# Tuning a helical minibinder against an ABM domain

The surface this binder covers on its target, an ABM domain-containing protein from Actinomycetes, runs across a helical face and onto a neighbouring strand. It offers hydrophobic side chains and exposed backbone, with charged residues toward either end.

Target sequence: MSEVIVVATISPKPGEEQAVRDAVLAAIPEVHGEPGCGKYALHEATGDSTDLVMIERWESFEALATHGGAPALTELGKKIRPLLAGPLDVKTFSPVPAGDANKGAI

Starting binder, 72 residues: NEEQERQLRELMRFARRVVRILQEQFERLLRAYEEDEDYTEEDVAFFKRYNMRLAPDFRRYVRRELRRILAQ

A model of the two together, with the target as the first chain:
Amino acid sequence: MSEVIVVATISPKPGEEQAVRDAVLAAIPEVHGEPGCGKYALHEATGDSTDLVMIERWESFEALATHGGAPALTELGKKIRPLLAGPLDVKTFSPVPAGDANKGAI
Amino acid sequence: NEEQERQLRELMRFARRVVRILQEQFERLLRAYEEDEDYTEEDVAFFKRYNMRLAPDFRRYVRRELRRILAQ
Repeated sequence: MSEVIVVATISPKPGEEQAVRDAVLAAIPEVHGEPGCGKYALHEATGDSTDLVMIERWESFEALATHGGAPALTELGKKIRPLLAGPLDVKTFSPVPAGDANKGAI
Repeated sequence: NEEQERQLRELMRFARRVVRILQEQFERLLRAYEEDEDYTEEDVAFFKRYNMRLAPDFRRYVRRELRRILAQ
């Protein structure tokens, strides 16, 4: 089965931006050790938004589903949920490779 | 044809595995809440929403793969 790309947007409450960022950063090393994790990379908005974006590559939907209940995400979610302005915005994508193999795929 | 049938069986097995994973994780979440872990009702709702968002995306993925196999 094909890889899955995830774009997850994390929206902190006003004043909670650093606490959320720090908690997410602390979880990353454990997520990198999870089966089928090809990429798990945190991004900050460059404009006025305080949103964070996780861009992810999972070997399959099975790996992504497994991640959804794994300790790193469960403990992170429990810690940051009260600090968020709303639910996570999670979108999944299928790769559409094109052109150069490195430039046309994440 | 025989190749299509093989691919359909593989897709069905894969789909069942993913659904089973999602179901087991949801049941574990509810058990943790009921067994007086540090989970609040709001925590359960947060994780349930995450899992419920994956299900329709996965269903669309499976549907797309089915169409691709049948068009061969």

Every complex here is modelled, so structures and outcomes are predictions rather than measurements.

Two binder helices make most of the contacts. Each round modifies the current lead, initially the starting design. Target residues are always labelled as such; all others are the binder's.

## Round 1

Where p.Glu42Leu/p.Phe58Val is made, predicted affinity falls sharply. In the lead, Glu42 rests against target Arg81 and Phe58 against target Phe61. The variant cannot be placed reliably, so its contacts are unknown, though valine may be too short to replace the ring.

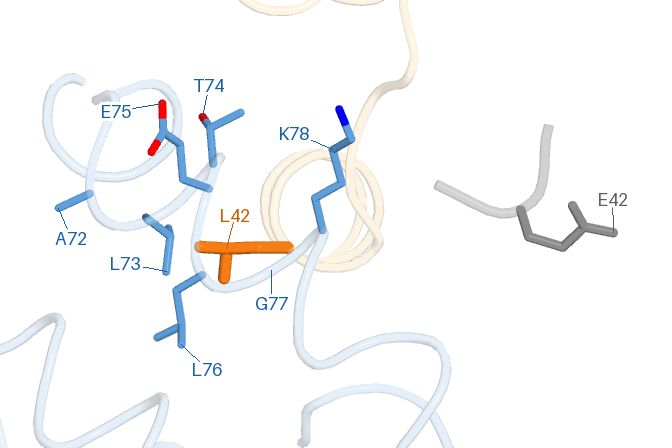
p.Glu42Leu overlaid on the lead's pose, with target Thr74, Gly77 and Lys78 (old side chain gray, new orange, target blue). In every panel, a dashed line is a polar contact in that particular model; the discussion ignores those that don't recur across predictions.

## Round 2

There is reason to expect that p.Val18Met/p.Asp38Ser/p.Arg53Val makes binding much weaker. Val18 originally meets target Glu62, while Asp38 and Arg53 only graze the surface. No dependable complex emerges; crowding by the longer methionine is one guess.

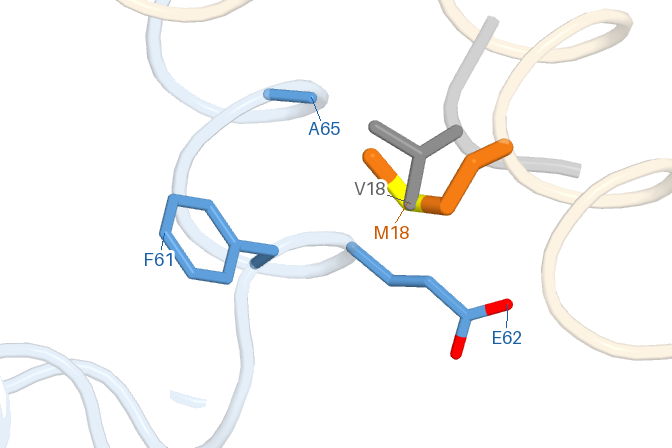
p.Val18Met with target Phe61, Glu62 and Ala65.

## Round 3

Versus the current lead, p.Glu10Lys/p.Leu11Val/p.Tyr50Lys is predicted to be a far weaker binder. Position 10 is peripheral, and Val11 still touches target Met1. Tyr50 spans target Gly68, Leu73 and Val90, whereas lysine keeps only the leucine contact. Replacing a broad ring with a charge on this nonpolar patch seems the likeliest cost.

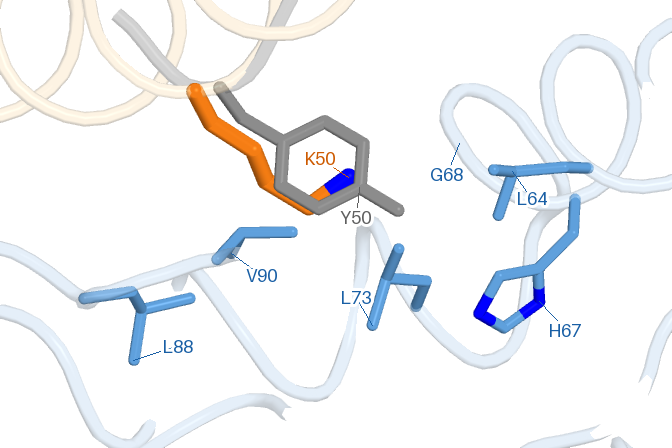
p.Tyr50Lys with target Gly68, Leu73 and Val90.

## Round 4

For p.Phe14Glu/p.Gln25Met against this target, the prediction is strongly unfavorable. Position 14 loses target Ser60, Phe61 and Glu62, keeping only target Met1, and its new charge may repel that glutamate. Met25 still packs but cannot donate glutamine's hydrogen bond to the backbone of target Ala65.

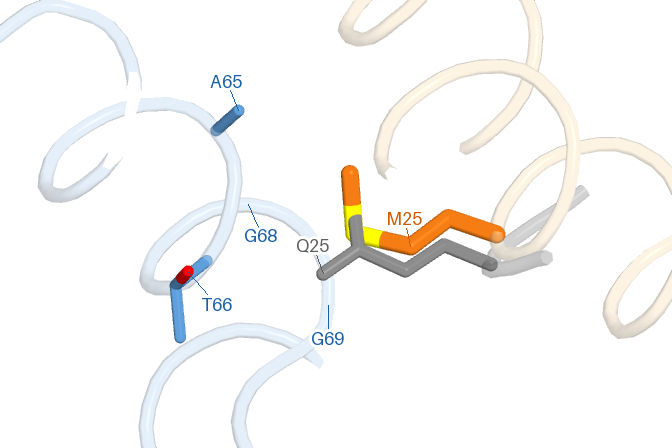
p.Gln25Met with target Ala65, Gly68 and Gly69.

## Round 5

The p.Phe58Met/p.Arg64His variant is predicted to bind less avidly than the current lead. Met58 stays against target Phe61, though without an aromatic face, and His64 drops arginine's hydrogen bond to target Ser94. Either could matter.

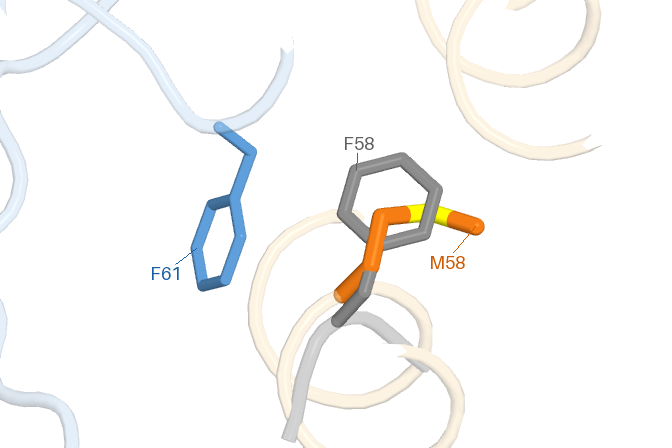
p.Phe58Met with target Phe61.

## Round 6

With p.Glu42Trp/p.Asp57Ala/p.Arg64Asn, computed affinity drops steeply. Trp42 keeps target Arg81 and adds target Gly86, but the hydrogen bonds from Asp57 to target Thr92 and from Arg64 to target Ser94 disappear. Phe46 and Phe47 also shed some packing, suggesting that the second helix sits less snugly.

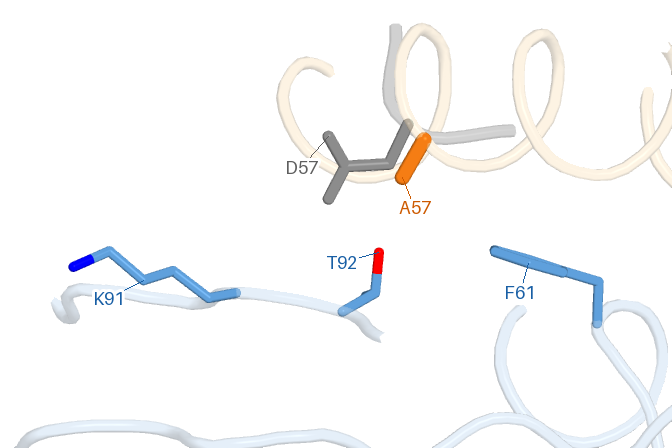
p.Asp57Ala with target Phe61, Lys91 and Thr92.

## Round 7

Expect p.Leu11Ile/p.Arg17Glu/p.Asp43Glu to weaken binding greatly. In the lead, Leu11 touches target Met1, and salt bridges join Arg17 to target Glu62 and Asp43 to target Arg81. The variant's placement is uncertain, but Glu17 would confront a like charge, and the longer Glu43 might misalign its bridge.

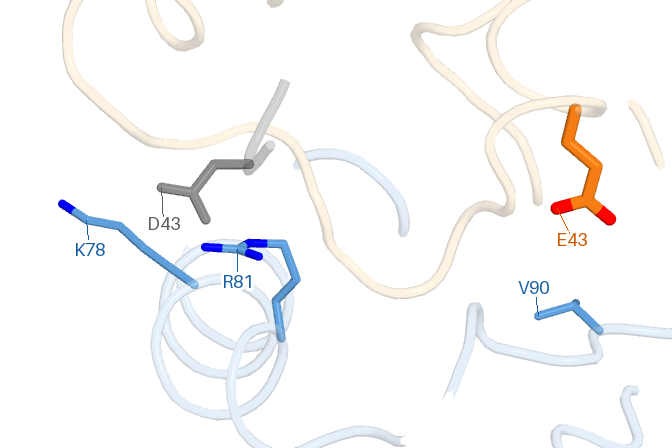
p.Asp43Glu overlaid on the lead's pose, with target Lys78 and Arg81.

## Round 8

Versus the current lead, p.Leu22Phe/p.Tyr61Trp is predicted to be the stronger binder, and it becomes the new lead. Phe22 lies on target Ala65, as leucine does. Trp61 trades tyrosine's hydrogen bond to the backbone of target Ser2 for packing on that residue, while retaining target Phe61. Larger rings plausibly bury more surface, though neither substitution is tested alone.

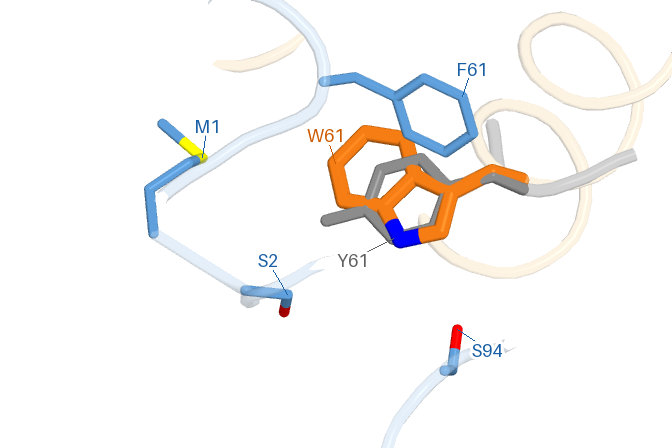
p.Tyr61Trp with target Ser2 and Phe61.

## Round 9

For p.Asn1Ser/p.Gln25Asn/p.Glu37Leu, the predicted effect is favorable, and all three carry forward. Like glutamine, Asn25 hydrogen-bonds to the backbone of target Ala65 and touches target Gly69. Positions 1 and 37 make no lasting contact before or after, so the contacts do not explain the gain.

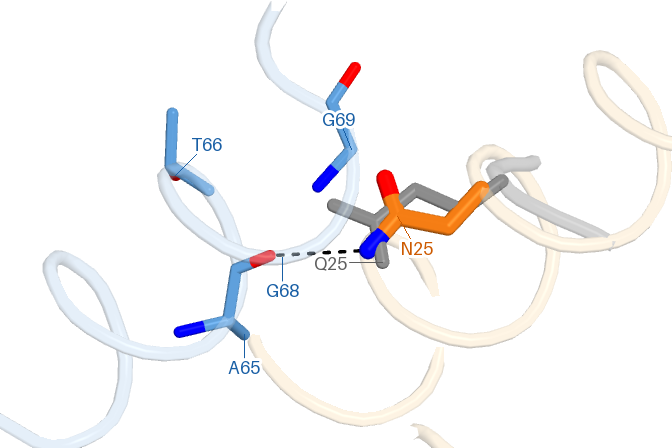
p.Gln25Asn with target Ala65 and Gly69.

## Round 10

The p.Phe14Val/p.Asp43Ile/p.Arg49Ile variant is expected to bind far less avidly than the current lead. Beforehand, Phe14 covers target Phe61 and Glu62, Asp43 pairs with target Arg81, and Arg49 leans on target Pro87. No convincing arrangement is found afterward, but isoleucine cannot form a salt bridge, making position 43 a suspect.

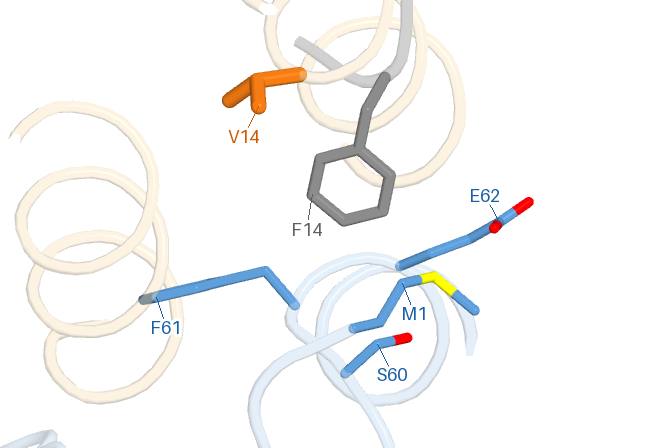
p.Phe14Val overlaid on the lead's pose, with target Phe61 and Glu62.

## Round 11

Where p.Asp57Lys/p.Phe58Leu is made, modelled affinity declines. Lys57 gives up aspartate's hydrogen bonds to target Thr92 and bonds to the backbone of target Val90 instead. Leu58 still meets target Phe61. The new contacts apparently fall short of what the carboxylate and ring provide.

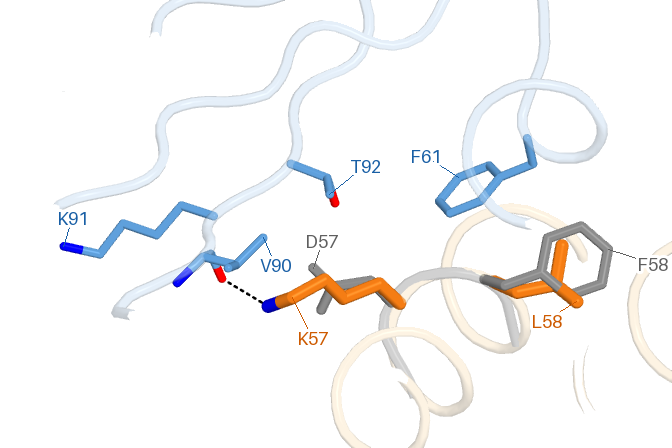
p.Asp57Lys/p.Phe58Leu with target Phe61, Val90 and Thr92.

## Round 12

There is reason to expect that p.Asp43Leu/p.Phe46Tyr/p.Phe58Leu makes binding much weaker. With no trustworthy pose, only the old contacts offer clues. Leu43 forfeits the salt bridge to target Arg81, Tyr46 brings a hydroxyl to a site lined by target Leu84 and Leu88, and Leu58 removes a ring beside target Phe61.

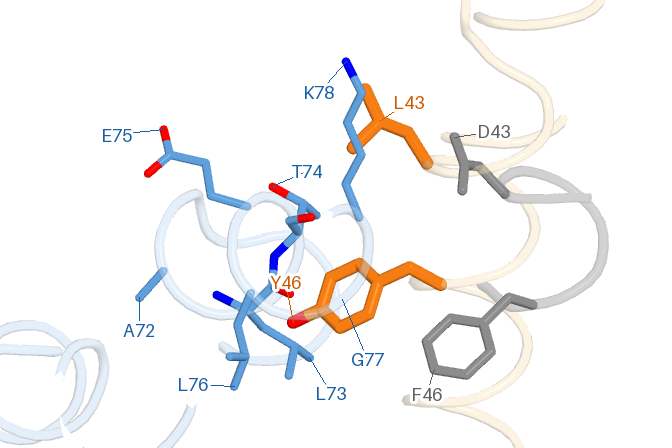
p.Asp43Leu/p.Phe46Tyr overlaid on the lead's pose, with target Leu73, Gly77 and Lys78.

## Round 13

Versus the current lead, p.Phe47Tyr/p.Phe58Tyr is predicted to be much the weaker binder. Phe47 lies on target Thr74 and Gly77; Tyr47 leaves the latter and hydrogen-bonds to the backbone of target Gly68 and Gly69. Tyr58 keeps target Phe61. Stripping water from the hydroxyls may cost more than the new bonds repay.

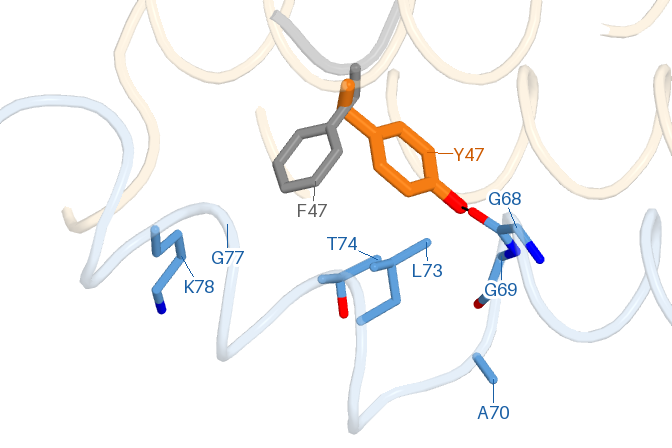
p.Phe47Tyr with target Gly68, Gly69, Thr74 and Gly77.

## Round 14

For p.Phe14Val/p.Tyr39Trp, the prediction is no appreciable effect, and the lead stays. Val14 touches target Met1 instead of target Phe61 and Glu62. Trp39 keeps the contact with target Lys78, which gains a salt bridge from Asp43. Either Phe14 is dispensable or these changes offset each other.

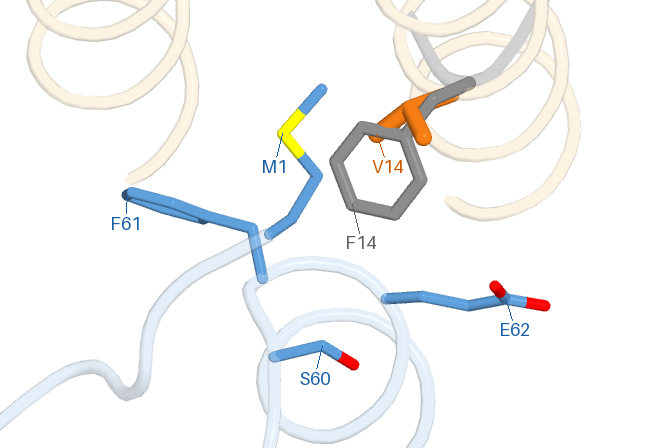
p.Phe14Val with target Met1, Phe61 and Glu62.

## Round 15

The p.Phe14Asn/p.Tyr39Thr variant is expected to bind about as well as the current lead, which is retained. Asn14 only brushes target Glu62, while Thr39 replaces packing on target Lys78 with a hydrogen bond. Neither original ring appears essential.

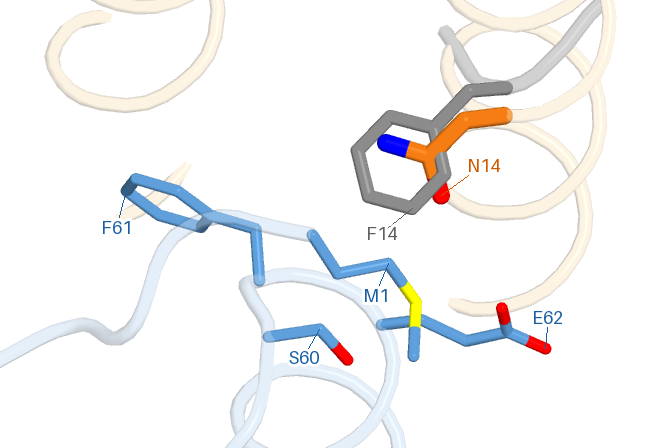
p.Phe14Asn with target Phe61 and Glu62.

## Round 16

With p.Asn25Asp/p.Asp43Asn, predicted affinity plunges. The binding geometry is unresolved, but both swaps preserve shape, which points to charge and hydrogen bonding. Asp25 lacks the amide donor for the backbone of target Ala65, and Asn43 lacks the charge to pair with target Arg81.

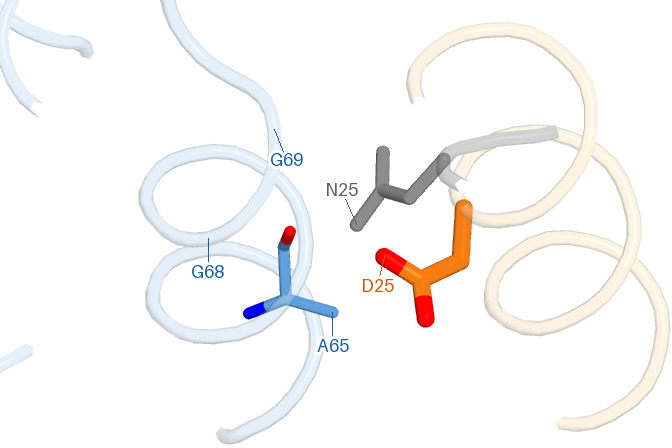
p.Asn25Asp with target Ala65, Gly68 and Gly69.

## Round 17

Expect p.Ile21Ser/p.Asp57Thr to make binding far weaker. Ile21 covers target Glu62 and Ala65, whereas serine scarcely reaches the surface. Thr57 sits against target Phe61 and Thr92 without aspartate's hydrogen bonds. Both losses could contribute.

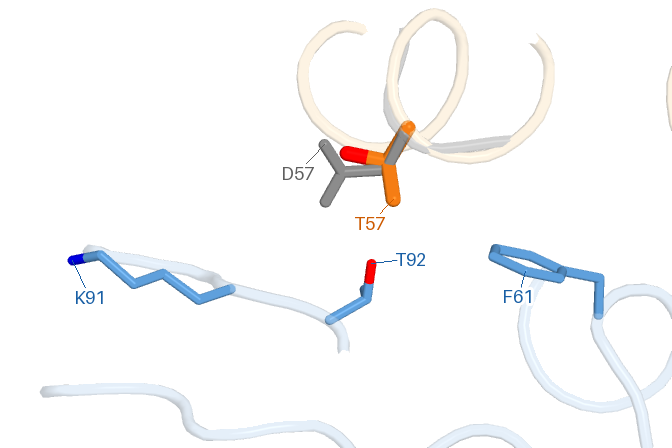
p.Asp57Thr with target Phe61, Lys91 and Thr92.

## What this target wants from a binder

The best predicted binder is the round 9 design, carrying p.Asn1Ser/p.Leu22Phe/p.Gln25Asn/p.Glu37Leu/p.Tyr61Trp.

Final sequence: SEEQERQLRELMRFARRVVRIFQENFERLLRAYEEDLDYTEEDVAFFKRYNMRLAPDFRRWVRRELRRILAQ

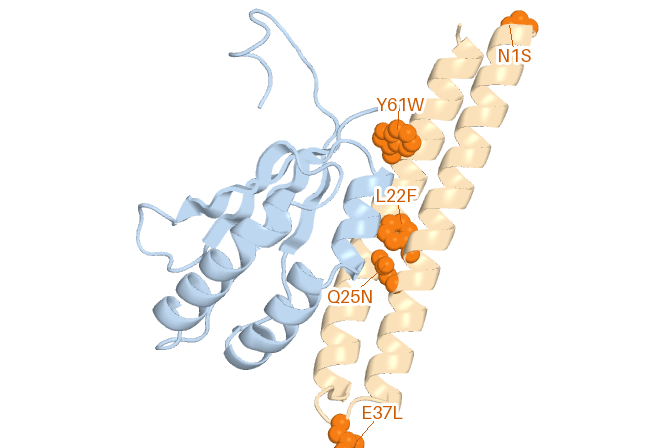
The final complex, target pale blue and binder pale orange, with side chains that differ from the start as orange spheres.

Every round combines substitutions, so preferences at single positions are inferences. The predictions favor an aromatic face on the second helix: Phe46 against target Leu84 and Leu88, Phe47 over target Thr74 and Gly77, Tyr50 across target Leu73 and Val90, and Phe58 and Trp61 beside target Phe61. On the first helix, they favor bulky nonpolar residues, Ile21 and Phe22, over target Ala65.

Around that core, they favor matched polar partners: Arg17 for target Glu62, an amide at 25 for the backbone of target Ala65, Asp43 for target Arg81, and Asp57 for target Thr92. Every variant that replaces Asp43 lacks a reliable pose. Positions 14 and 39 look more forgiving.

The predictions argue against acids at 14, 17 or 25, lysine at 50, added hydroxyls at 46 or 47, a small polar residue at 21, and replacing Phe58 or Arg64.